A nanobody against Hsp15 from Rhodobacterales

The surface of heat shock protein Hsp15 covered by the starting nanobody consisted of β-strands and neighbouring loops. Threonine, leucine, alanine and proline residues offered places for nonpolar packing, interspersed with charged side chains.

The target sequence was: MARRAKKGGGTAAPNQNGSPDEDTDSPDSCRIDKWLFYTRFFKTRSLATEMITKGRLRINGQRQPKPGHAVRPGDTLTFPMAKETRVIRVGSIATRRGPAAEAQSHYTDLAPPPDATLSPLE

The starting nanobody was: QVKLEESGGGLVQAGGSLRLSCAASERISDSYLVAWFRQAPGAEREFVAVIRLGSGSTYYADSVKGRFTISRDNAKVTVYLQMNNLKREDTAVYFCAVLSQVFSDDYGDLIAYWGQGTQVTVSS

Here is the predicted structure of the unmutated complex.
């Protein structure tokens, strides 16, 4: 649903630029909780946020408990999932939660689960 | 509880080789990952290589592919990082980590056992 639909019907650029409380995603960074949701590692953004605030995420080997921390291409993420530890290199910044193939195009899995026939959501 | 000790660092000329060892105090479970990370002065710690102990599958950062090889002994007590064709950019403290997951579907914790690090210095 479009919020403030009247303020820029076909052009939203002025309000998207420089807003301090708005999403400030760029081609080279976004919030790590959004990225993990968009790339389908977590079914909801809240689940990603909870994992991060509980200190379960490491970025480049160091704990990062702030879900709004910016992630960038080249970062290595280490975090637990249901049955396996994931080690993920960020390739690009996802801008939406798309299909599984699109999600997978944004990262390299550096330690794929040993059960390679299993895909959680394919 | 696993305790880790890295060794094999030192000073080497560019183009040279070093072999790092990560010795565990006990056999490491087949389900665990063992990784090498490195940290240059003033930089963030970065991923280097990982091995899944059960399968022996290995994965590398792009910056070290073709030059570094991670391996394990058959007793799964020692993990190695063979570093060939070293460059000045490889200068860092190298840390090994055993990455284990506590199996809790709601609160799976990633427990990392870290060594103290071993210095690698590559001179021109």
């Amino acid at each position: 649903m479009a919020r403030r639909a009247k303020k820029g019907g076909g052009t939203a650029a002025p309000n998207q630029n420089g807003s301090p409380d708005e999403d400030t995603d760029s081609p080279d960074s976004c919030r790590i909780d959004k990225w993990l949701f968009y790339t389908r590692f977590f079914k909801t953004r809240s689940l990603a946020t909870e994992m991060i605030t509980k200190g379960r995420l490491r970025i480049n080997g160091q704990r990062q408990p702030k879900p709004g921390h910016a992630v960038r291409p080249g970062d290595t993420l280490t975090f637990p999932m249901a049955k396996e530890t994931r080690v993920i290199r960020v390739g690009s910044i996802a801008t939406r939660r798309g299909p599984a193939a699109e999600a997978q195009s944004h990262y390299t899995d550096l330690a794929p689960p040993p059960d390679a026939t299993l895909s959680p959501l394919e | 509880q696993v305790k880790l000790e890295e060794s094999g660092g030192g000073l080497v000329q560019a183009g040279g080789s070093l072999r790092l060892s990560c010795a565990a105090s006990e056999r490491i479970s087949d389900s665990y990952l063992v990784a090498w990370f490195r940290q240059a002065p003033g930089a963030e710690r970065e991923f280097v290589a990982v091995i899944r102990l059960g399968s022996g599958s290995t994965y590398y950062a792009d910056s070290v592919k073709g030059r570094f090889t991670i391996s394990r002994d058959n007793a799964k007590v020692t993990v190695y990082l063979q570093m060939n064709n070293l460059k000045r950019e490889d200068t860092a403290v190298y840390f090994c980590a055993v990455l284990s997951q506590v199996f809790s579907d709601d609160y799976g914790d990633l427990i990392a056992y870290w060594g103290q690090g071993t210095q690698v210095t590559v001179s021109s």

Nothing was tested in the laboratory; all structures and effects on binding were computed. Residues are numbered sequentially along each chain, without an antibody numbering scheme. Each candidate was made from the best design so far, called the reference, and compared with it.

The first candidate combined Tyr59Met in CDR2 with Gly108Asp in CDR3, and predicted binding deteriorated. Tyr59 had rested against target Leu110, Ala111 and Pro112, while Gly108 had only grazed target Arg56 and Pro80. The candidate could not be placed reliably on Hsp15, and either the lost aromatic ring or the lost flexibility of glycine could have been responsible.

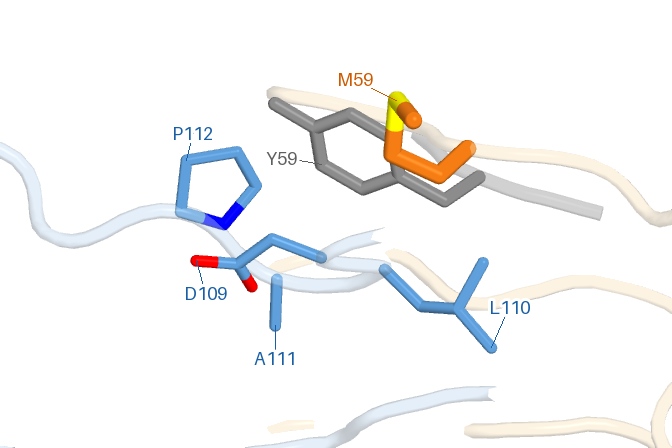
Tyr59Met is shown with the old side chain in gray, the new one in orange, and target Asp109, Leu110, Ala111 and Pro112 in blue. These views use one predicted model apiece and draw its polar contacts as dashes; the discussion ignores those that don't recur across predictions.

Leu99Pro, in CDR3, was flagged for a predicted loss of affinity. The leucine had made only glancing contact with target Thr78 and Val87, yet no dependable complex emerged with proline. Proline restricts the backbone and lacks an amide hydrogen, so it may have distorted the base of the loop.

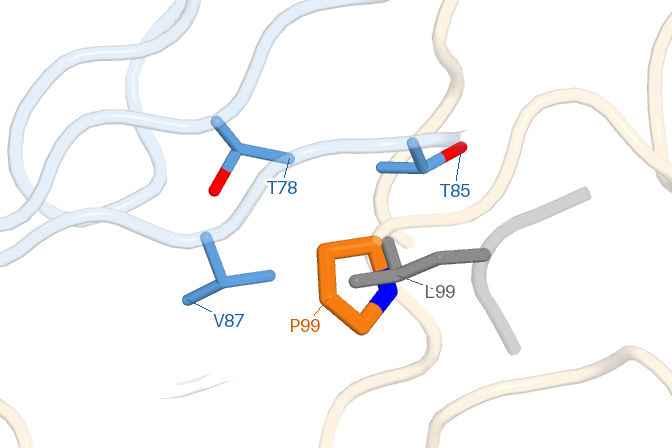
Leu99Pro is shown beside target Thr78, Thr85 and Val87.

With Asp105Trp and Asp109Trp together in CDR3, the model indicated that binding would be compromised. Asp105 had no steady partner, but binder Asp109 had lain against target Arg56 and formed a salt bridge with it. The new arrangement was uncertain, although tryptophan could not have supplied that charge pairing.

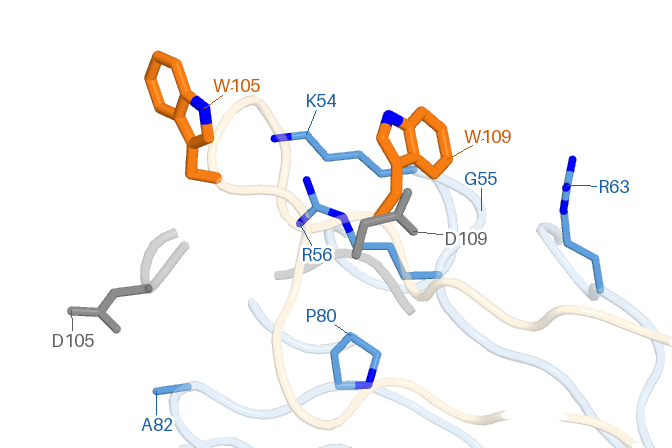
Asp105Trp and Asp109Trp are shown with target residues including Lys54, Arg56, Arg63 and Pro80.

Introducing Val50Glu in CDR2 and Gln101Lys in CDR3 was expected to lower binding. Val50 had brushed target Leu110 and Ala111. Gln101 had packed against target Pro80 and hydrogen-bonded to Thr85 and the backbone of Met81. No trustworthy pose resulted, perhaps because the swaps brought charges to positions with uncharged partners.

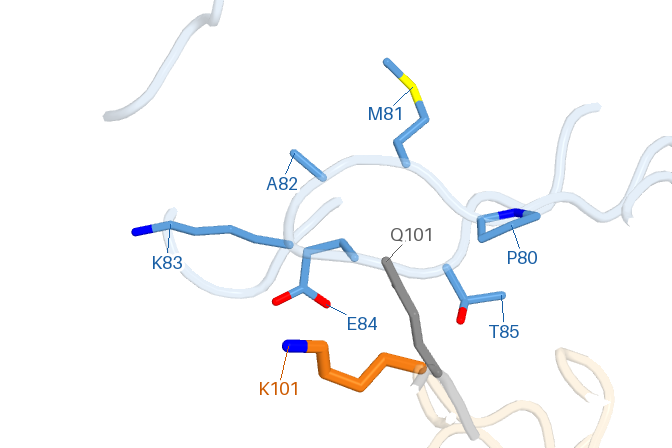
Gln101Lys, superimposed on the reference pose, is shown with the target stretch from Pro80 to Thr85.

The modelled interaction of the candidate carrying Arg52Val and Phe103Ile lost strength against the reference. Arg52, in CDR2, had formed a salt bridge with target Glu84, hydrogen-bonded to the backbone of Ala111 and Pro112, and leaned on Pro114. Phe103, in CDR3, had scarcely reached target Ala82. The candidate's contacts were unresolved, but losing the arginine seemed the likelier cause.

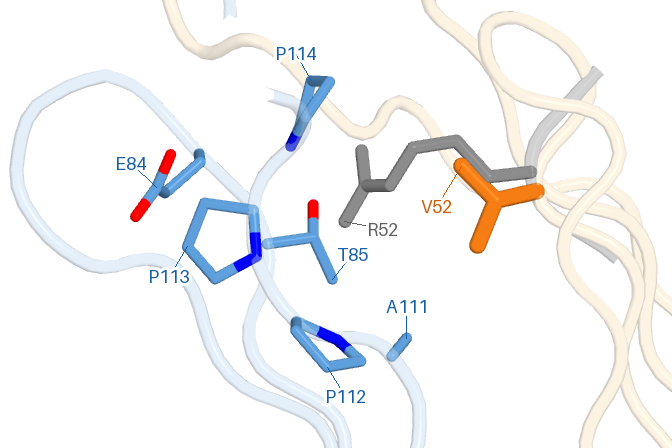
Arg52Val is shown with target Glu84, Thr85 and the stretch from Ala111 to Pro114.

For Val50Trp alone, the verdict was poorer predicted binding. Valine's light contact with target Leu110 and Ala111 gave way to a complex that could not be modelled with confidence. Any space beside the valine was probably too small for an indole ring.

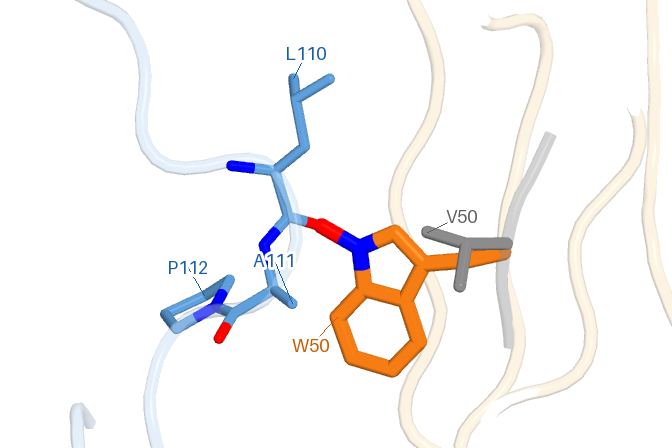
Val50Trp is shown beside target Leu110, Ala111 and Pro112.

Leu110Ile, in the binder's CDR3, was flagged for a large predicted gain in affinity. Leucine had packed against target Thr78, Pro80 and Thr85. Isoleucine kept these partners, added Phe79, and made backbone hydrogen bonds to target Arg58 and Arg63, although binder Gln101 lost its hold on Pro80 and Met81. Branching closer to the backbone may have settled CDR3 into a better-fitting shape. This candidate became the reference.

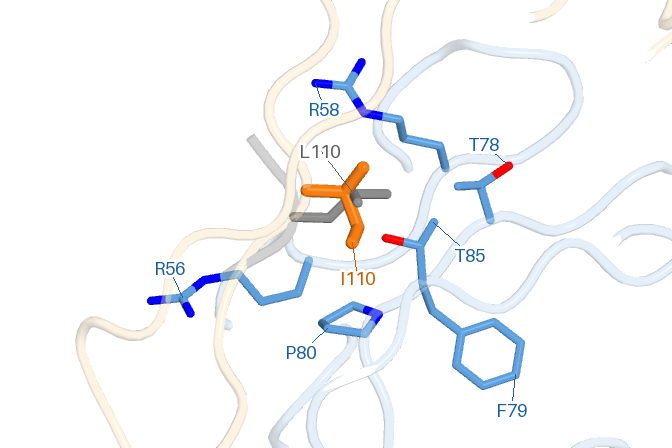
Leu110Ile is shown among target Arg56, Arg58, Thr78, Phe79, Pro80 and Thr85.

With Asp105Asn and Tyr107Asn in CDR3, the prediction was that binding would be severely compromised. In the new reference, Asp105 had formed a salt bridge with target Arg56, while Tyr107 had hydrogen-bonded to Glu50 and lain across Glu50, Met51 and Lys54 of a target helix. Asn105 had no steady partner, and Asn107 merely skimmed target Arg56 and Pro80. Renewed packing of binder Gln101 against Pro80 apparently could not compensate.

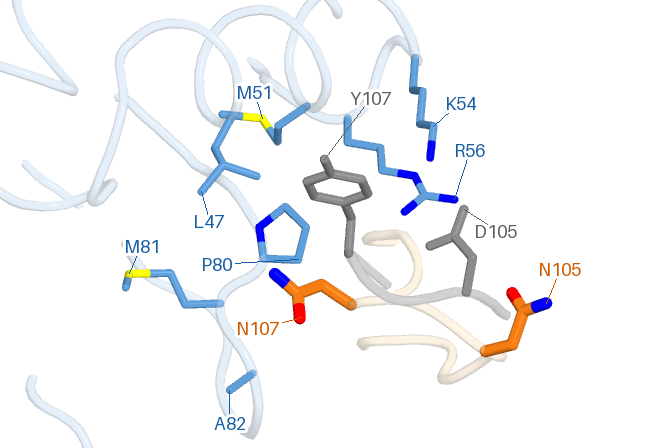
Asp105Asn and Tyr107Asn are shown with target residues including Met51, Lys54, Arg56 and Pro80.

Introducing Leu99Gly was predicted to lower binding sharply. Leucine had touched target Thr78, Thr85 and Val87 only lightly, but without it no convincing pose remained. Together with the proline result, this suggested that bulk at position 99 supported CDR3.

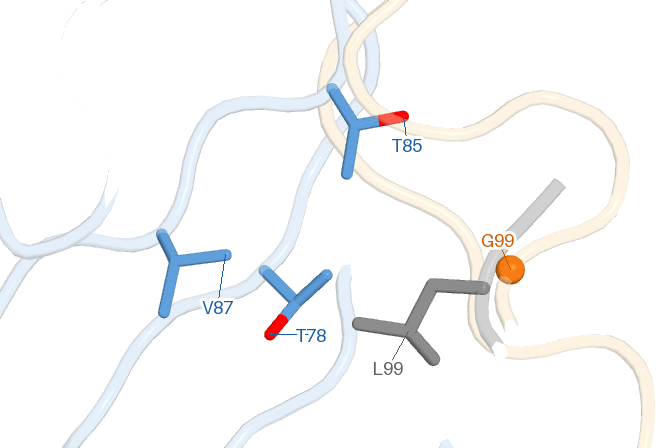
Leu99Gly, superimposed on the reference pose, is shown with target Thr78, Thr85 and Val87.

The computed interaction of the candidate with Arg52Leu and Asp109Glu was far weaker than that of the reference. Leucine could not reproduce the arginine's polar bonds to target Glu84, Ala111 and Pro112. Binder Asp109 had by now paired with target Arg63 while still resting against Arg56, and glutamate kept the charge but lengthened its reach. The pose was uncertain, and the two effects could not be separated.

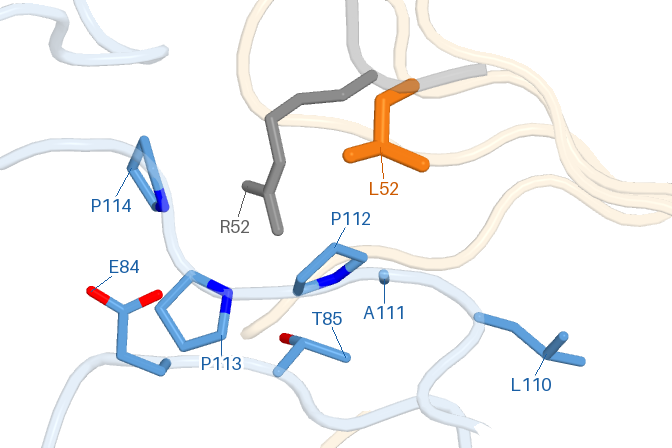
Arg52Leu is shown with target Glu84, Thr85 and the stretch from Leu110 to Pro114.

For Val50Pro with Leu99Ile, predicted binding deteriorated greatly. Both original residues had made marginal contacts, Val50 with target Leu110 and Leu99 with target Thr78, Thr85 and Val87. No reliable complex was obtained, and these contacts did not explain so large a loss; proline may have disturbed the nanobody's own fold.

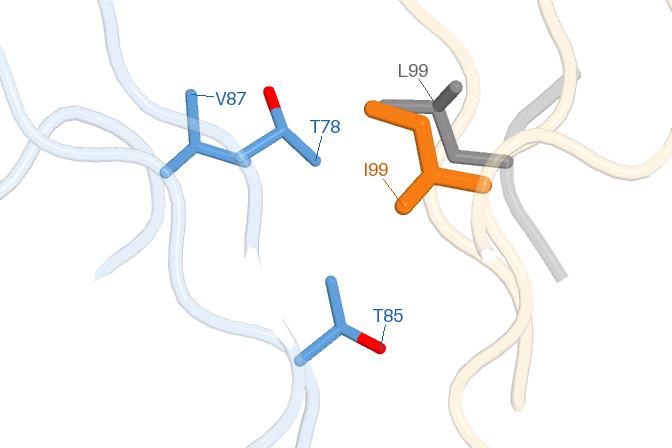
Leu99Ile is shown beside target Thr78, Thr85 and Val87.

Leu99Phe with Gln101Leu was flagged for an expected gain in affinity. Phe99 packed against target Thr78, which leucine had only grazed. Gln101 had contacted target Glu84 and hydrogen-bonded to the backbone of Glu84 and Thr85, whereas Leu101 lay against Lys83 and Glu84. Better nonpolar packing may have outweighed the lost hydrogen bonds, though neither swap was tried alone. Both passed into the reference.

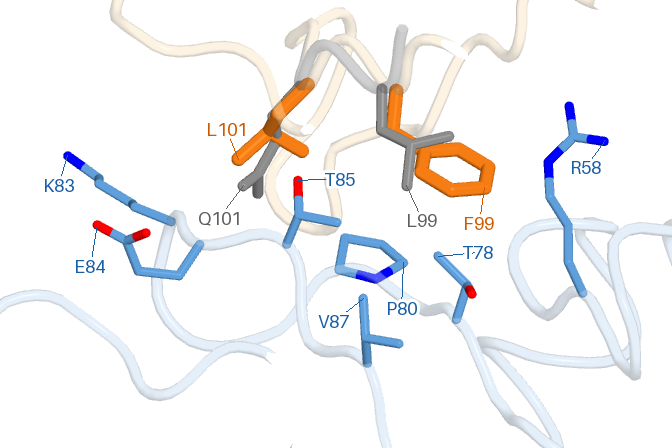
Leu99Phe and Gln101Leu are shown with target residues including Thr78, Lys83, Glu84 and Thr85.

With Leu53Trp in CDR2 and Phe103Asp in CDR3, the model indicated that binding would be improved. Position 53 had no steady target contact before or after. Asp103 gave up the phenylalanine's packing against target Lys83, and binder Tyr59 lost its contact with target Ala111. The contacts therefore did not explain the gain, but both swaps were carried forward.

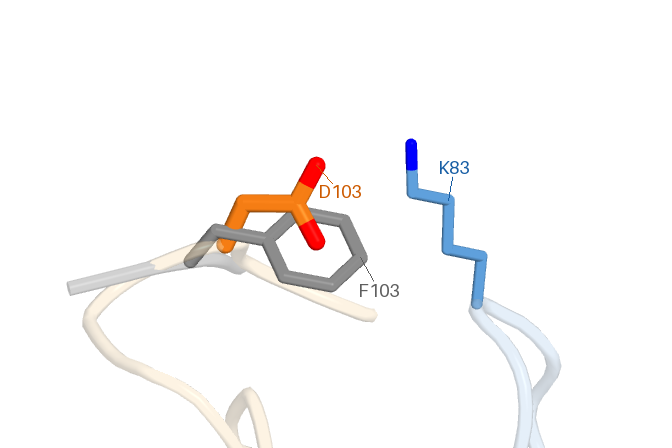
Phe103Asp is shown beside target Lys83.

Introducing Leu33Ile in CDR1 with Tyr107Glu was expected to lower binding. Ile33 kept the leucine's contacts with target Thr85 and Ala111 and added Val87. Glu107 formed a salt bridge with target Lys54, but gave up the tyrosine's packing and hydrogen bond and put a negative charge near Glu50. Elsewhere, binder Asp105 gained a backbone hydrogen bond with target Lys83, and binder Glu44 lost its bond to target Asn60. The poorer match to the helix was the most plausible cost.

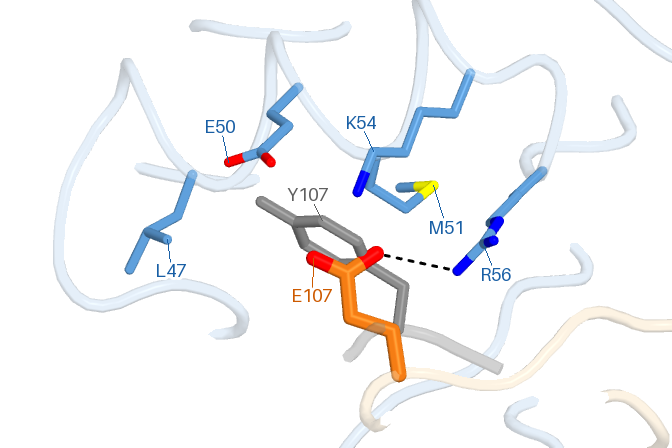
Tyr107Glu is shown with target Leu47, Glu50, Met51, Lys54 and Arg56.

The modelled interaction of the candidate with Arg52Met and Ile110Pro lost much strength against the reference. Methionine lacked the charged group that had tied Arg52 to target Glu84, Ala111 and Pro112. Proline may have upset both the isoleucine's packing and its backbone bonds to target Arg58 and Arg63. Either could have mattered, and the candidate's position on the target remained undefined.

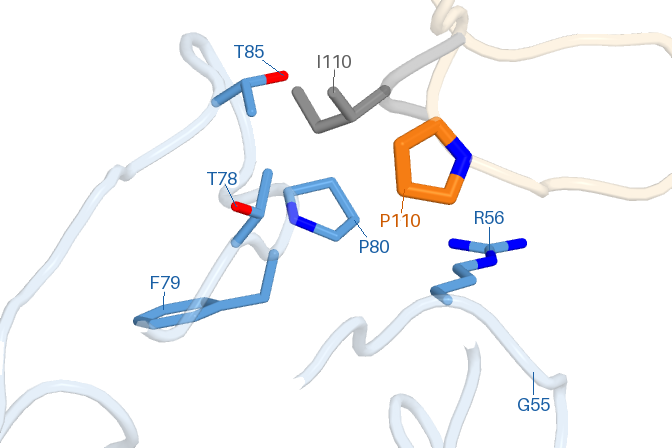
Ile110Pro is shown with target residues including Arg56, Thr78, Phe79, Pro80 and Thr85.

The best design overall carried Leu53Trp, Leu99Phe, Gln101Leu, Phe103Asp and Leu110Ile. It was predicted to bind far better than the starting nanobody, and its interface was modelled with confidence.

Its sequence was: QVKLEESGGGLVQAGGSLRLSCAASERISDSYLVAWFRQAPGAEREFVAVIRWGSGSTYYADSVKGRFTISRDNAKVTVYLQMNNLKREDTAVYFCAVFSLVDSDDYGDIIAYWGQGTQVTVSS

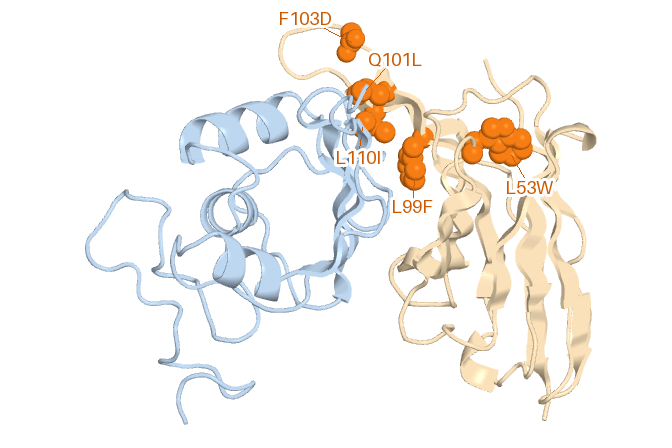
The whole final complex is shown with the target in pale blue, the binder in pale orange, and side chains that differ from the start as orange spheres.

The predictions favored a CDR3 that combined close packing with well-placed polar groups. Isoleucine at binder position 110, against target Thr78, Phe79, Pro80 and Thr85, gave the only gain traceable to a single swap. Phenylalanine at 99 and leucine at 101 were favored as a pair, as were tryptophan at 53 and aspartate at 103, the latter pair for no evident reason. The best design also kept tyrosine at 107 against the target helix, and aspartates at 105 and 109 opposite target Arg56 and Arg63.

Outside CDR3, the predictions favored keeping arginine at 52 for target Glu84 and the backbone of Ala111 and Pro112, and tyrosine at 59 against target Leu110 and Pro112, although neither was changed alone. Binder Leu33 and the unvaried framework residues Phe37, Glu44, Phe47, Asp62 and Trp114 supplied further contacts. The predictions argued against glycine or proline at 99 and tryptophan at 50. Less directly, through paired swaps, they argued against nonpolar replacements for Arg52, loss of the ring at 107, glutamate at 50, lysine at 101, and proline at 50 or 110.